The target is a bacterial DUF2493 domain-containing protein.

Target sequence: MSGEQELYWKRNSTKSEGLTIAVVGPRTIKGRNAVLGLLERVNRHKSIAALVHGGTPGPELFAAQWAAEKGLRVACCAADWVTHQELGAVERNRRMIEHYQPDGVIVFSGAVFGDDLAARAGAAKIPVMRPALPQGA

Starting nanobody sequence: QVQLQESGGGLVQAGGSLRLSCAASGNYSRINAMGWYRQAPGKEREFVAGILDGDTFYADSVKGRFTISRDNAKNTVYLQMNSLKPEDTAVYYCAALEDKPRKFYWGQGTQVTVSS

Structure prediction before any mutation:
Amino acid sequence: MSGEQELYWKRNSTKSEGLTIAVVGPRTIKGRNAVLGLLERVNRHKSIAALVHGGTPGPELFAAQWAAEKGLRVACCAADWVTHQELGAVERNRRMIEHYQPDGVIVFSGAVFGDDLAARAGAAKIPVMRPALPQGA
Amino acid sequence: QVQLQESGGGLVQAGGSLRLSCAASGNYSRINAMGWYRQAPGKEREFVAGILDGDTFYADSVKGRFTISRDNAKNTVYLQMNSLKPEDTAVYYCAALEDKPRKFYWGQGTQVTVSS
Repeated sequence: MSGEQELYWKRNSTKSEGLTIAVVGPRTIKGRNAVLGLLERVNRHKSIAALVHGGTPGPELFAAQWAAEKGLRVACCAADWVTHQELGAVERNRRMIEHYQPDGVIVFSGAVFGDDLAARAGAAKIPVMRPALPQGA
Repeated sequence: QVQLQESGGGLVQAGGSLRLSCAASGNYSRINAMGWYRQAPGKEREFVAGILDGDTFYADSVKGRFTISRDNAKNTVYLQMNSLKPEDTAVYYCAALEDKPRKFYWGQGTQVTVSS
């Protein structure tokens, strides 16, 4: 994320635009319907205006595709470009909270250092959801 | 580019201690995070410990036994390894994440051998 894009994101985020939701999850091909169903339920109860994800194939990209189809703002806060990048995941978690200031965080089970993101969100008094993915597709 | 040089590895008896060091050098703007991975014979490289702006985090297998710290002025990270076990035997690799550009770097590794 360049500094220009980061500053633009902050200037255009307001409470009245709806929620900014951050999503992390495991690398998987499974669970697309569960992810979309959850996001639809959240969006029906409280309008979502923006989605932040880490770019990991699976729930994060399912969520990004859903948000894009809805015309929502989508940002990729990338962490892991290669296998075994746990150091990058924690650094990404910090940026996800500090730079994007989400109104809520969804941590799907199996996310690399998902507990760290949940802890950082908790320290910032940001609500956290911790859904499980079904074993099926 | 960032060059990472590990030191402090060696042979130690079970229950002993070692302190690893990793110095970053080269032409770089900012190193956001540093940490340690290890690779035992016949196994995949696994995360051990990391430090980001003073925040430390550990793999479950080393919590309470290993402590990571960083000297930001020297861009050097340390791994204090206490209560060592034979299963800690591995090549330990330093890792660093540069901010601009966002690149991940590995050191050459240092051998740690824990005998029974």

All structures and judgments of binding here come from computation rather than experiment.

## Mutant 1: Arg102

What does valine in place of Arg102, in the binder's CDR3, do?

The predicted effect is strongly negative. Arginine lies against the target's Trp81 and Arg95 and forms a salt bridge with Glu91, whereas the mutant cannot be placed reliably. Its reach and charge probably outweigh any repulsion from Arg95.

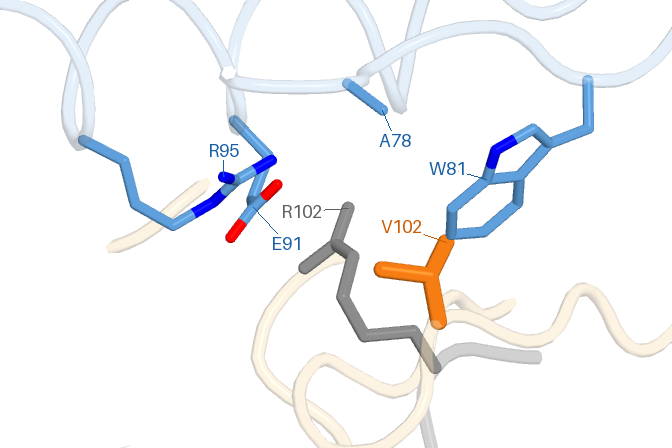
Valine (orange) in place of Arg102 (gray), with target residues Trp81, Glu91 and Arg95 (blue). Throughout, dashed lines are the polar contacts of just the one model drawn; the text counts only contacts that most of the models share.

## Mutant 2: Leu97

How does phenylalanine in place of Leu97, also in CDR3, fare?

It ranks far lower than the starting design. Leucine rests against the target's Glu91, and with phenylalanine no dependable binding position emerges. The rigid ring may not fit.

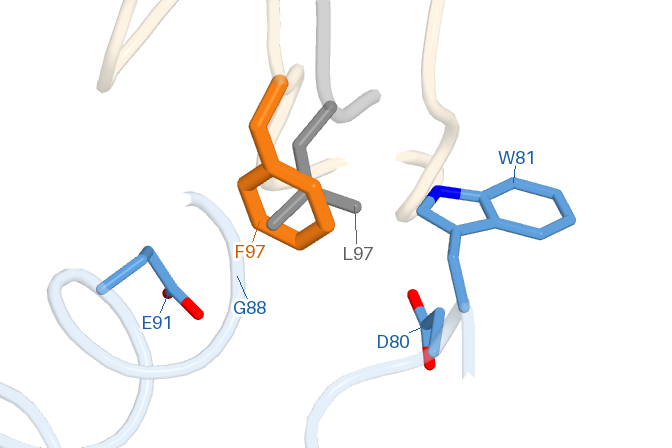
Phenylalanine in place of Leu97, with target residues Trp81, Gly88 and Glu91.

## Mutant 3: Asp53

What follows from tyrosine in place of Asp53 in CDR2?

This mutant is expected to be a weaker binder. Aspartate forms a salt bridge with the target's Arg94, a pairing that neutral tyrosine cannot supply. That is the likely cost, though the mutant's placement is uncertain.

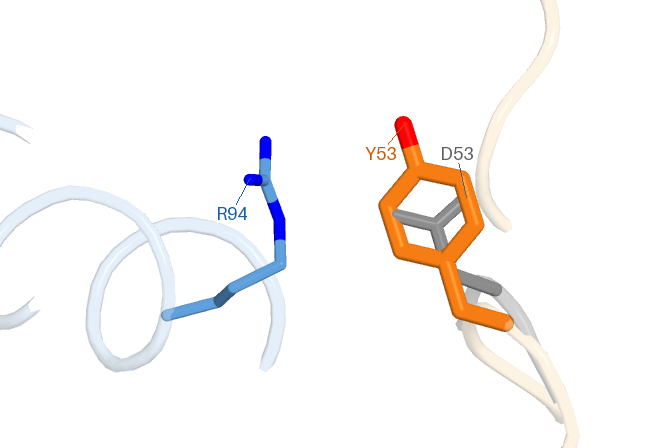
Tyrosine in place of Asp53, with the target's Arg94.

## Mutant 4: Ala33

What is the effect of valine in place of Ala33 in CDR1?

It is computed to be favorable, and the mutant becomes the best design so far. Both side chains touch the target's Leu87, but valine plausibly fills the hydrophobic space more snugly. The gain comes even though binder Tyr37 loses its hydrogen bond to the backbone of target His84.

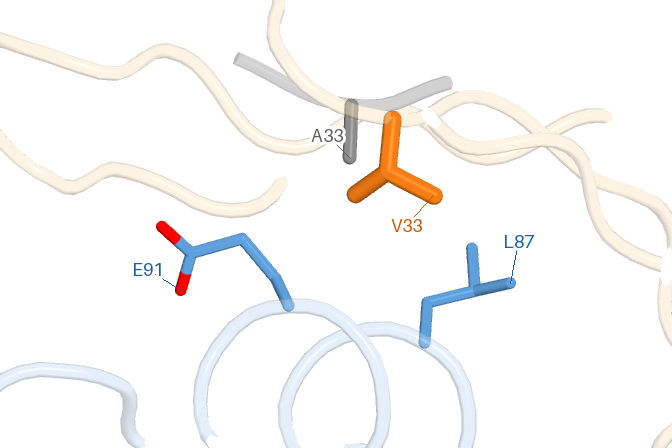
Valine in place of Ala33, with target residues Leu87 and Glu91.

## Mutant 5: Phe57

With Val33 carried forward, how does leucine in place of Phe57 in CDR2 compare?

The mutant is far less likely to bind, by the model. Phenylalanine covers a hydrophobic patch formed by the target's Leu87, Val90 and Phe113. The smaller leucine may cover it poorly, although there is no trustworthy complex to inspect.

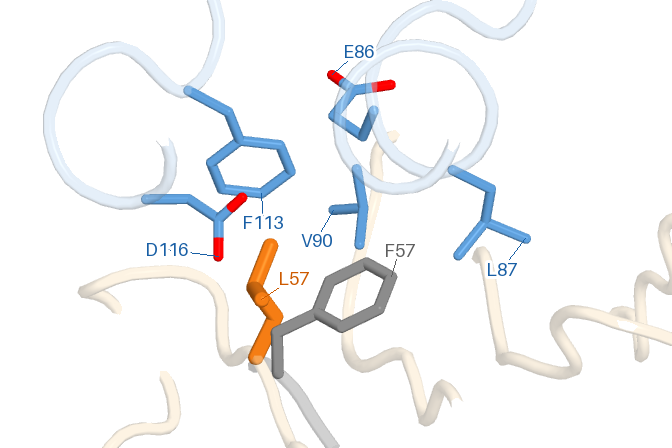
Leucine in place of Phe57, with target residues Leu87, Val90 and Phe113.

## Mutant 6: Asp99

What happens with arginine in place of Asp99 in CDR3?

The mutant ranks higher, and Arg99 is kept alongside Val33. Aspartate sits near the target's Glu91, another negative charge. Arginine instead forms salt bridges with target Glu91 and Asp80, and lies against Arg95 despite their shared charge. Turning repulsion into attraction probably explains the gain. Meanwhile, binder Arg102 gives up both its bridge to Glu91 and its closeness to Arg95.

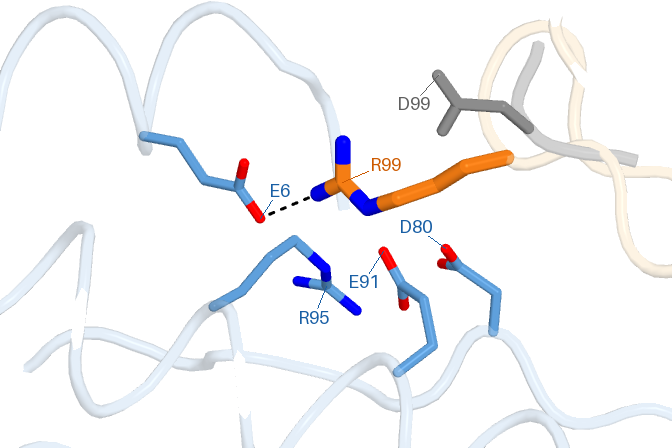
Arginine in place of Asp99, with target residues Asp80, Glu91 and Arg95.

## Mutant 7: Gly35

How does the design respond to valine in place of Gly35 in CDR1?

The substitution is computed to be highly unfavorable. Glycine only grazes the target's Leu87, and valine leaves the binding arrangement unresolved. There may be no room for a branched side chain here.

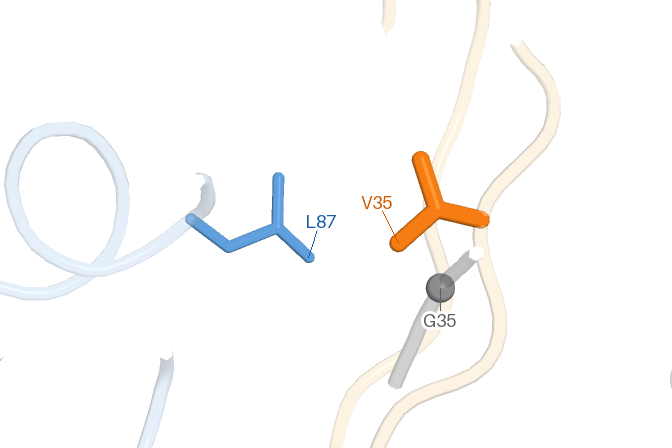
Valine in place of Gly35, with the target's Leu87.

## Mutant 8: Arg102

What about lysine in place of the binder's Arg102?

The ranking is essentially unchanged, so arginine stays. In the best design so far, it touches the target's Asp80 and hydrogen-bonds to that residue's backbone. Lysine keeps the contact without the bond, suggesting that a long, positive side chain is enough.

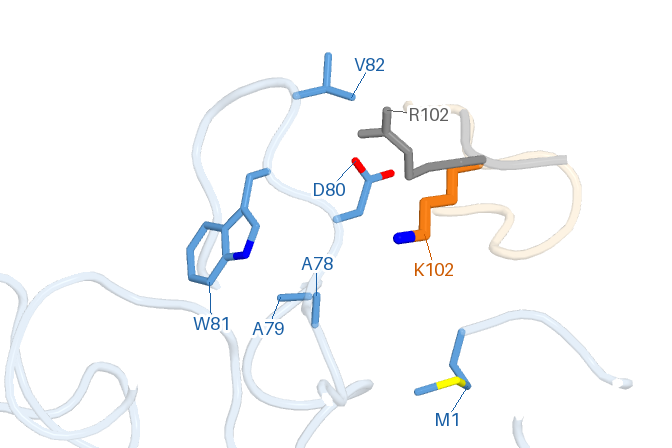
Lysine in place of Arg102, with target residues Asp80 and Trp81.

## Mutant 9: Arg102

And methionine in place of Arg102?

The predicted effect is negative. Methionine lies against the target's Asp80 and Trp81 but lacks the backbone hydrogen bond, and binder Arg99 loses its salt bridge to Asp80. Since lysine also lacks that hydrogen bond at no evident cost, the missing positive charge is the likelier cause.

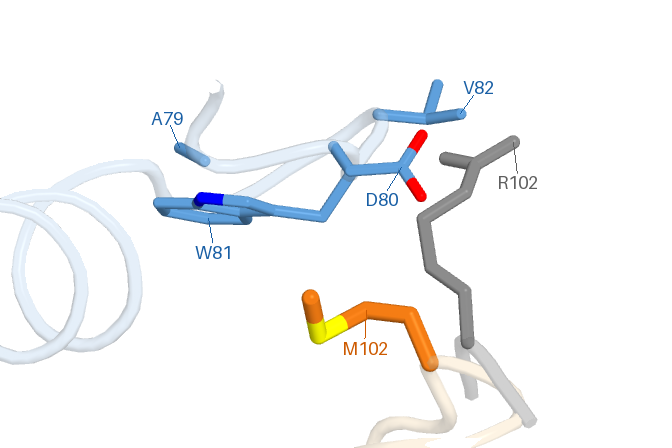
Methionine in place of Arg102, with target residues Asp80 and Trp81.

## Mutant 10: Asp55

Where does tyrosine in place of Asp55, in CDR2, leave the design?

It ranks lower. Aspartate forms a salt bridge with the target's Arg120. Tyrosine instead rests against target Val90 and Arg120 and hydrogen-bonds to Asp116, which apparently does not make up for the lost charge pair.

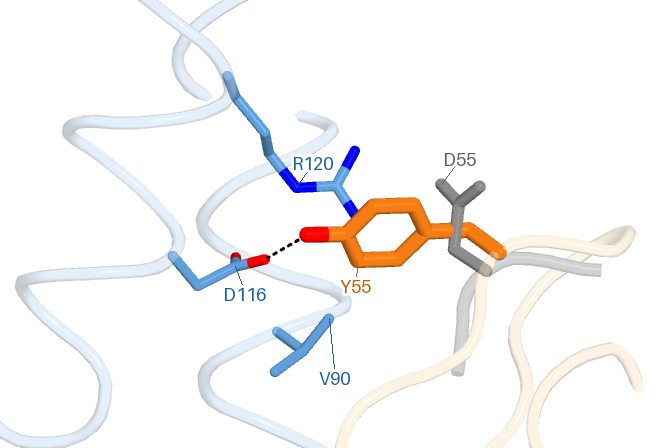
Tyrosine in place of Asp55, with target residues Val90, Asp116 and Arg120.

## Mutant 11: Phe104

What comes of alanine in place of Phe104 in CDR3?

The mutant is expected to be a stronger binder, and Ala104 joins Val33 and Arg99. Phenylalanine touches the target's Leu87, while alanine touches its His84.

Nearby contacts shift too. Binder Leu97 now meets His84, and the backbone of binder Glu98 hydrogen-bonds to target Trp81. Binder Arg99 settles against Trp81 while losing its bridge to target Asp80. Removing the bulky ring may let the loop seat more closely.

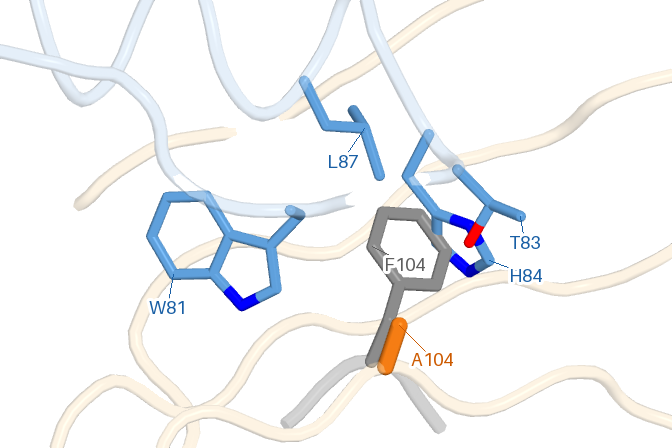
Alanine in place of Phe104, with target residues Trp81, His84 and Leu87.

## Mutant 12: Val33

How does tyrosine in place of the binder's Val33 turn out?

It ranks far below the best design so far. Valine sits against the target's Leu87, but tyrosine yields no convincing complex. Together with the alanine comparison, this suggests a space that valine fills and an aromatic ring overfills.

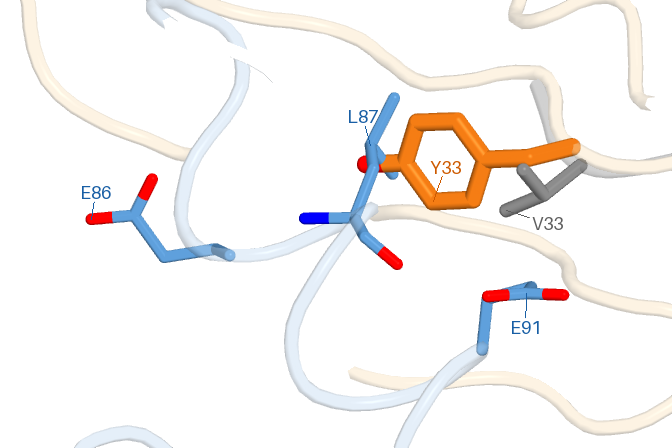
Tyrosine in place of Val33, overlaid on the earlier design's pose, with target residues Glu86, Leu87 and Glu91.

## Mutant 13: Lys100

What does alanine in place of Lys100 do in CDR3?

The predicted effect is about neutral, and lysine is retained. Neither side chain makes lasting contact with the target, so this position probably contributes little.

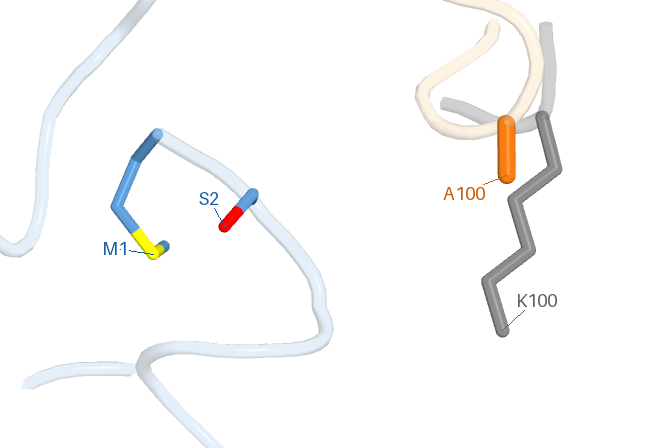
Alanine in place of Lys100, with target residues Met1 and Ser2.

## Mutant 14: Phe57

How does leucine in place of Phe57 fare now that the binder also carries Arg99 and Ala104?

Again it is computed to be highly unfavorable. This time contacts can be read: leucine keeps the target's Val90 and Phe113 and reaches Asp116, but loses Leu87. Binder Tyr37 and Asp53 gain packing against target Glu86 and Arg94, respectively, which seemingly cannot offset poorer coverage of the hydrophobic patch.

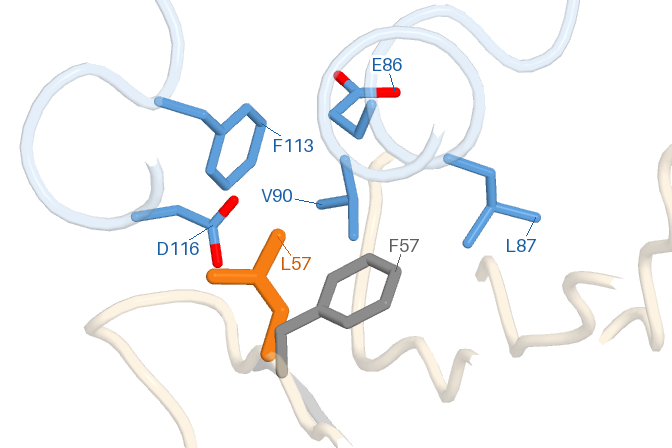
Leucine in place of Phe57, with target residues Leu87, Val90, Phe113 and Asp116.

## Mutant 15: Phe57

What about tyrosine in place of Phe57?

By the model, this mutant is less likely to bind. Tyrosine touches the target's Val90, Phe113 and Asp116 and hydrogen-bonds to Asp116 and Arg120, but, like leucine, it loses Leu87.

Elsewhere, binder Glu98 and Arg99 lose their contacts with target Trp81, binder Leu52 leaves target Glu91, and binder Arg102 nears the like-charged target Arg95. Binder Ala104 and Trp106 do gain contacts, with target Trp81 and Thr83. The hydroxyl may draw the ring toward polar partners and shift the wider interface.

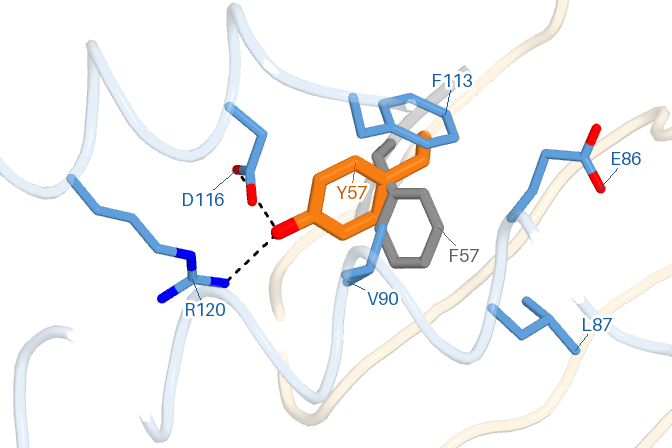
Tyrosine in place of Phe57, with target residues Leu87, Phe113, Asp116 and Arg120.

## Mutant 16: Tyr105

What results from tryptophan in place of Tyr105 in CDR3?

The mutant ranks about level with the best design so far, and tyrosine stays. Both residues hydrogen-bond to the target's His84 through their own backbone, which probably explains why the choice of ring matters little.

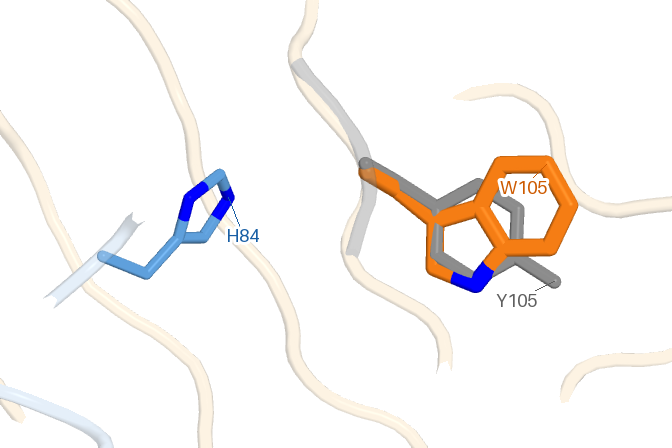
Tryptophan in place of Tyr105, with the target's His84.

## What the predictions favor

The best design overall has valine in place of Ala33, arginine in place of Asp99 and alanine in place of Phe104. It ranks far higher than the start, and its interface is modelled with confidence.

Final sequence: QVQLQESGGGLVQAGGSLRLSCAASGNYSRINVMGWYRQAPGKEREFVAGILDGDTFYADSVKGRFTISRDNAKNTVYLQMNSLKPEDTAVYYCAALERKPRKAYWGQGTQVTVSS

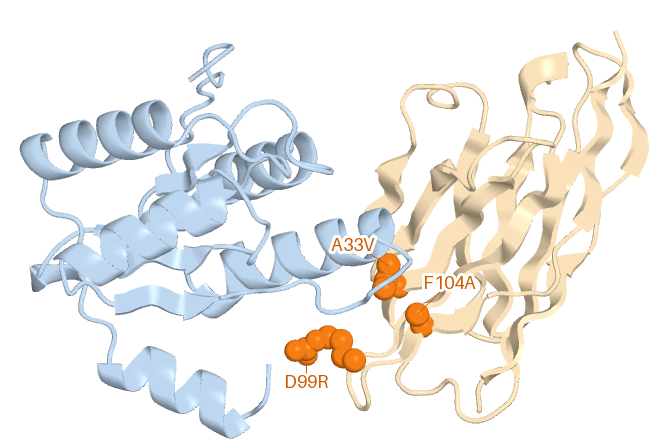
The final complex, with the target pale blue, the binder pale orange and the substituted side chains as orange spheres.

The predictions favor closely fitted hydrophobic side chains around the target's Leu87: valine at binder position 33, phenylalanine at 57 and leucine at 97, with glycine left at 35. Alanine at 104 appears to help CDR3 lie along target Trp81 and His84. Binder Tyr37, Phe47 and Leu52 also line the interface, though no mutant tests them.

Around this core, they favor complementary charges. Binder Asp53 and Asp55 pair with target Arg94 and Arg120, binder Arg99 pairs with target Glu91, and arginine or lysine at 102 sits beside target Asp80.

They disfavor larger side chains at 35 and 97, tyrosine at 33, uncharged replacements at 53, 55 and 102, and substitutions at 57 that give up target Leu87, even in exchange for new hydrogen bonds.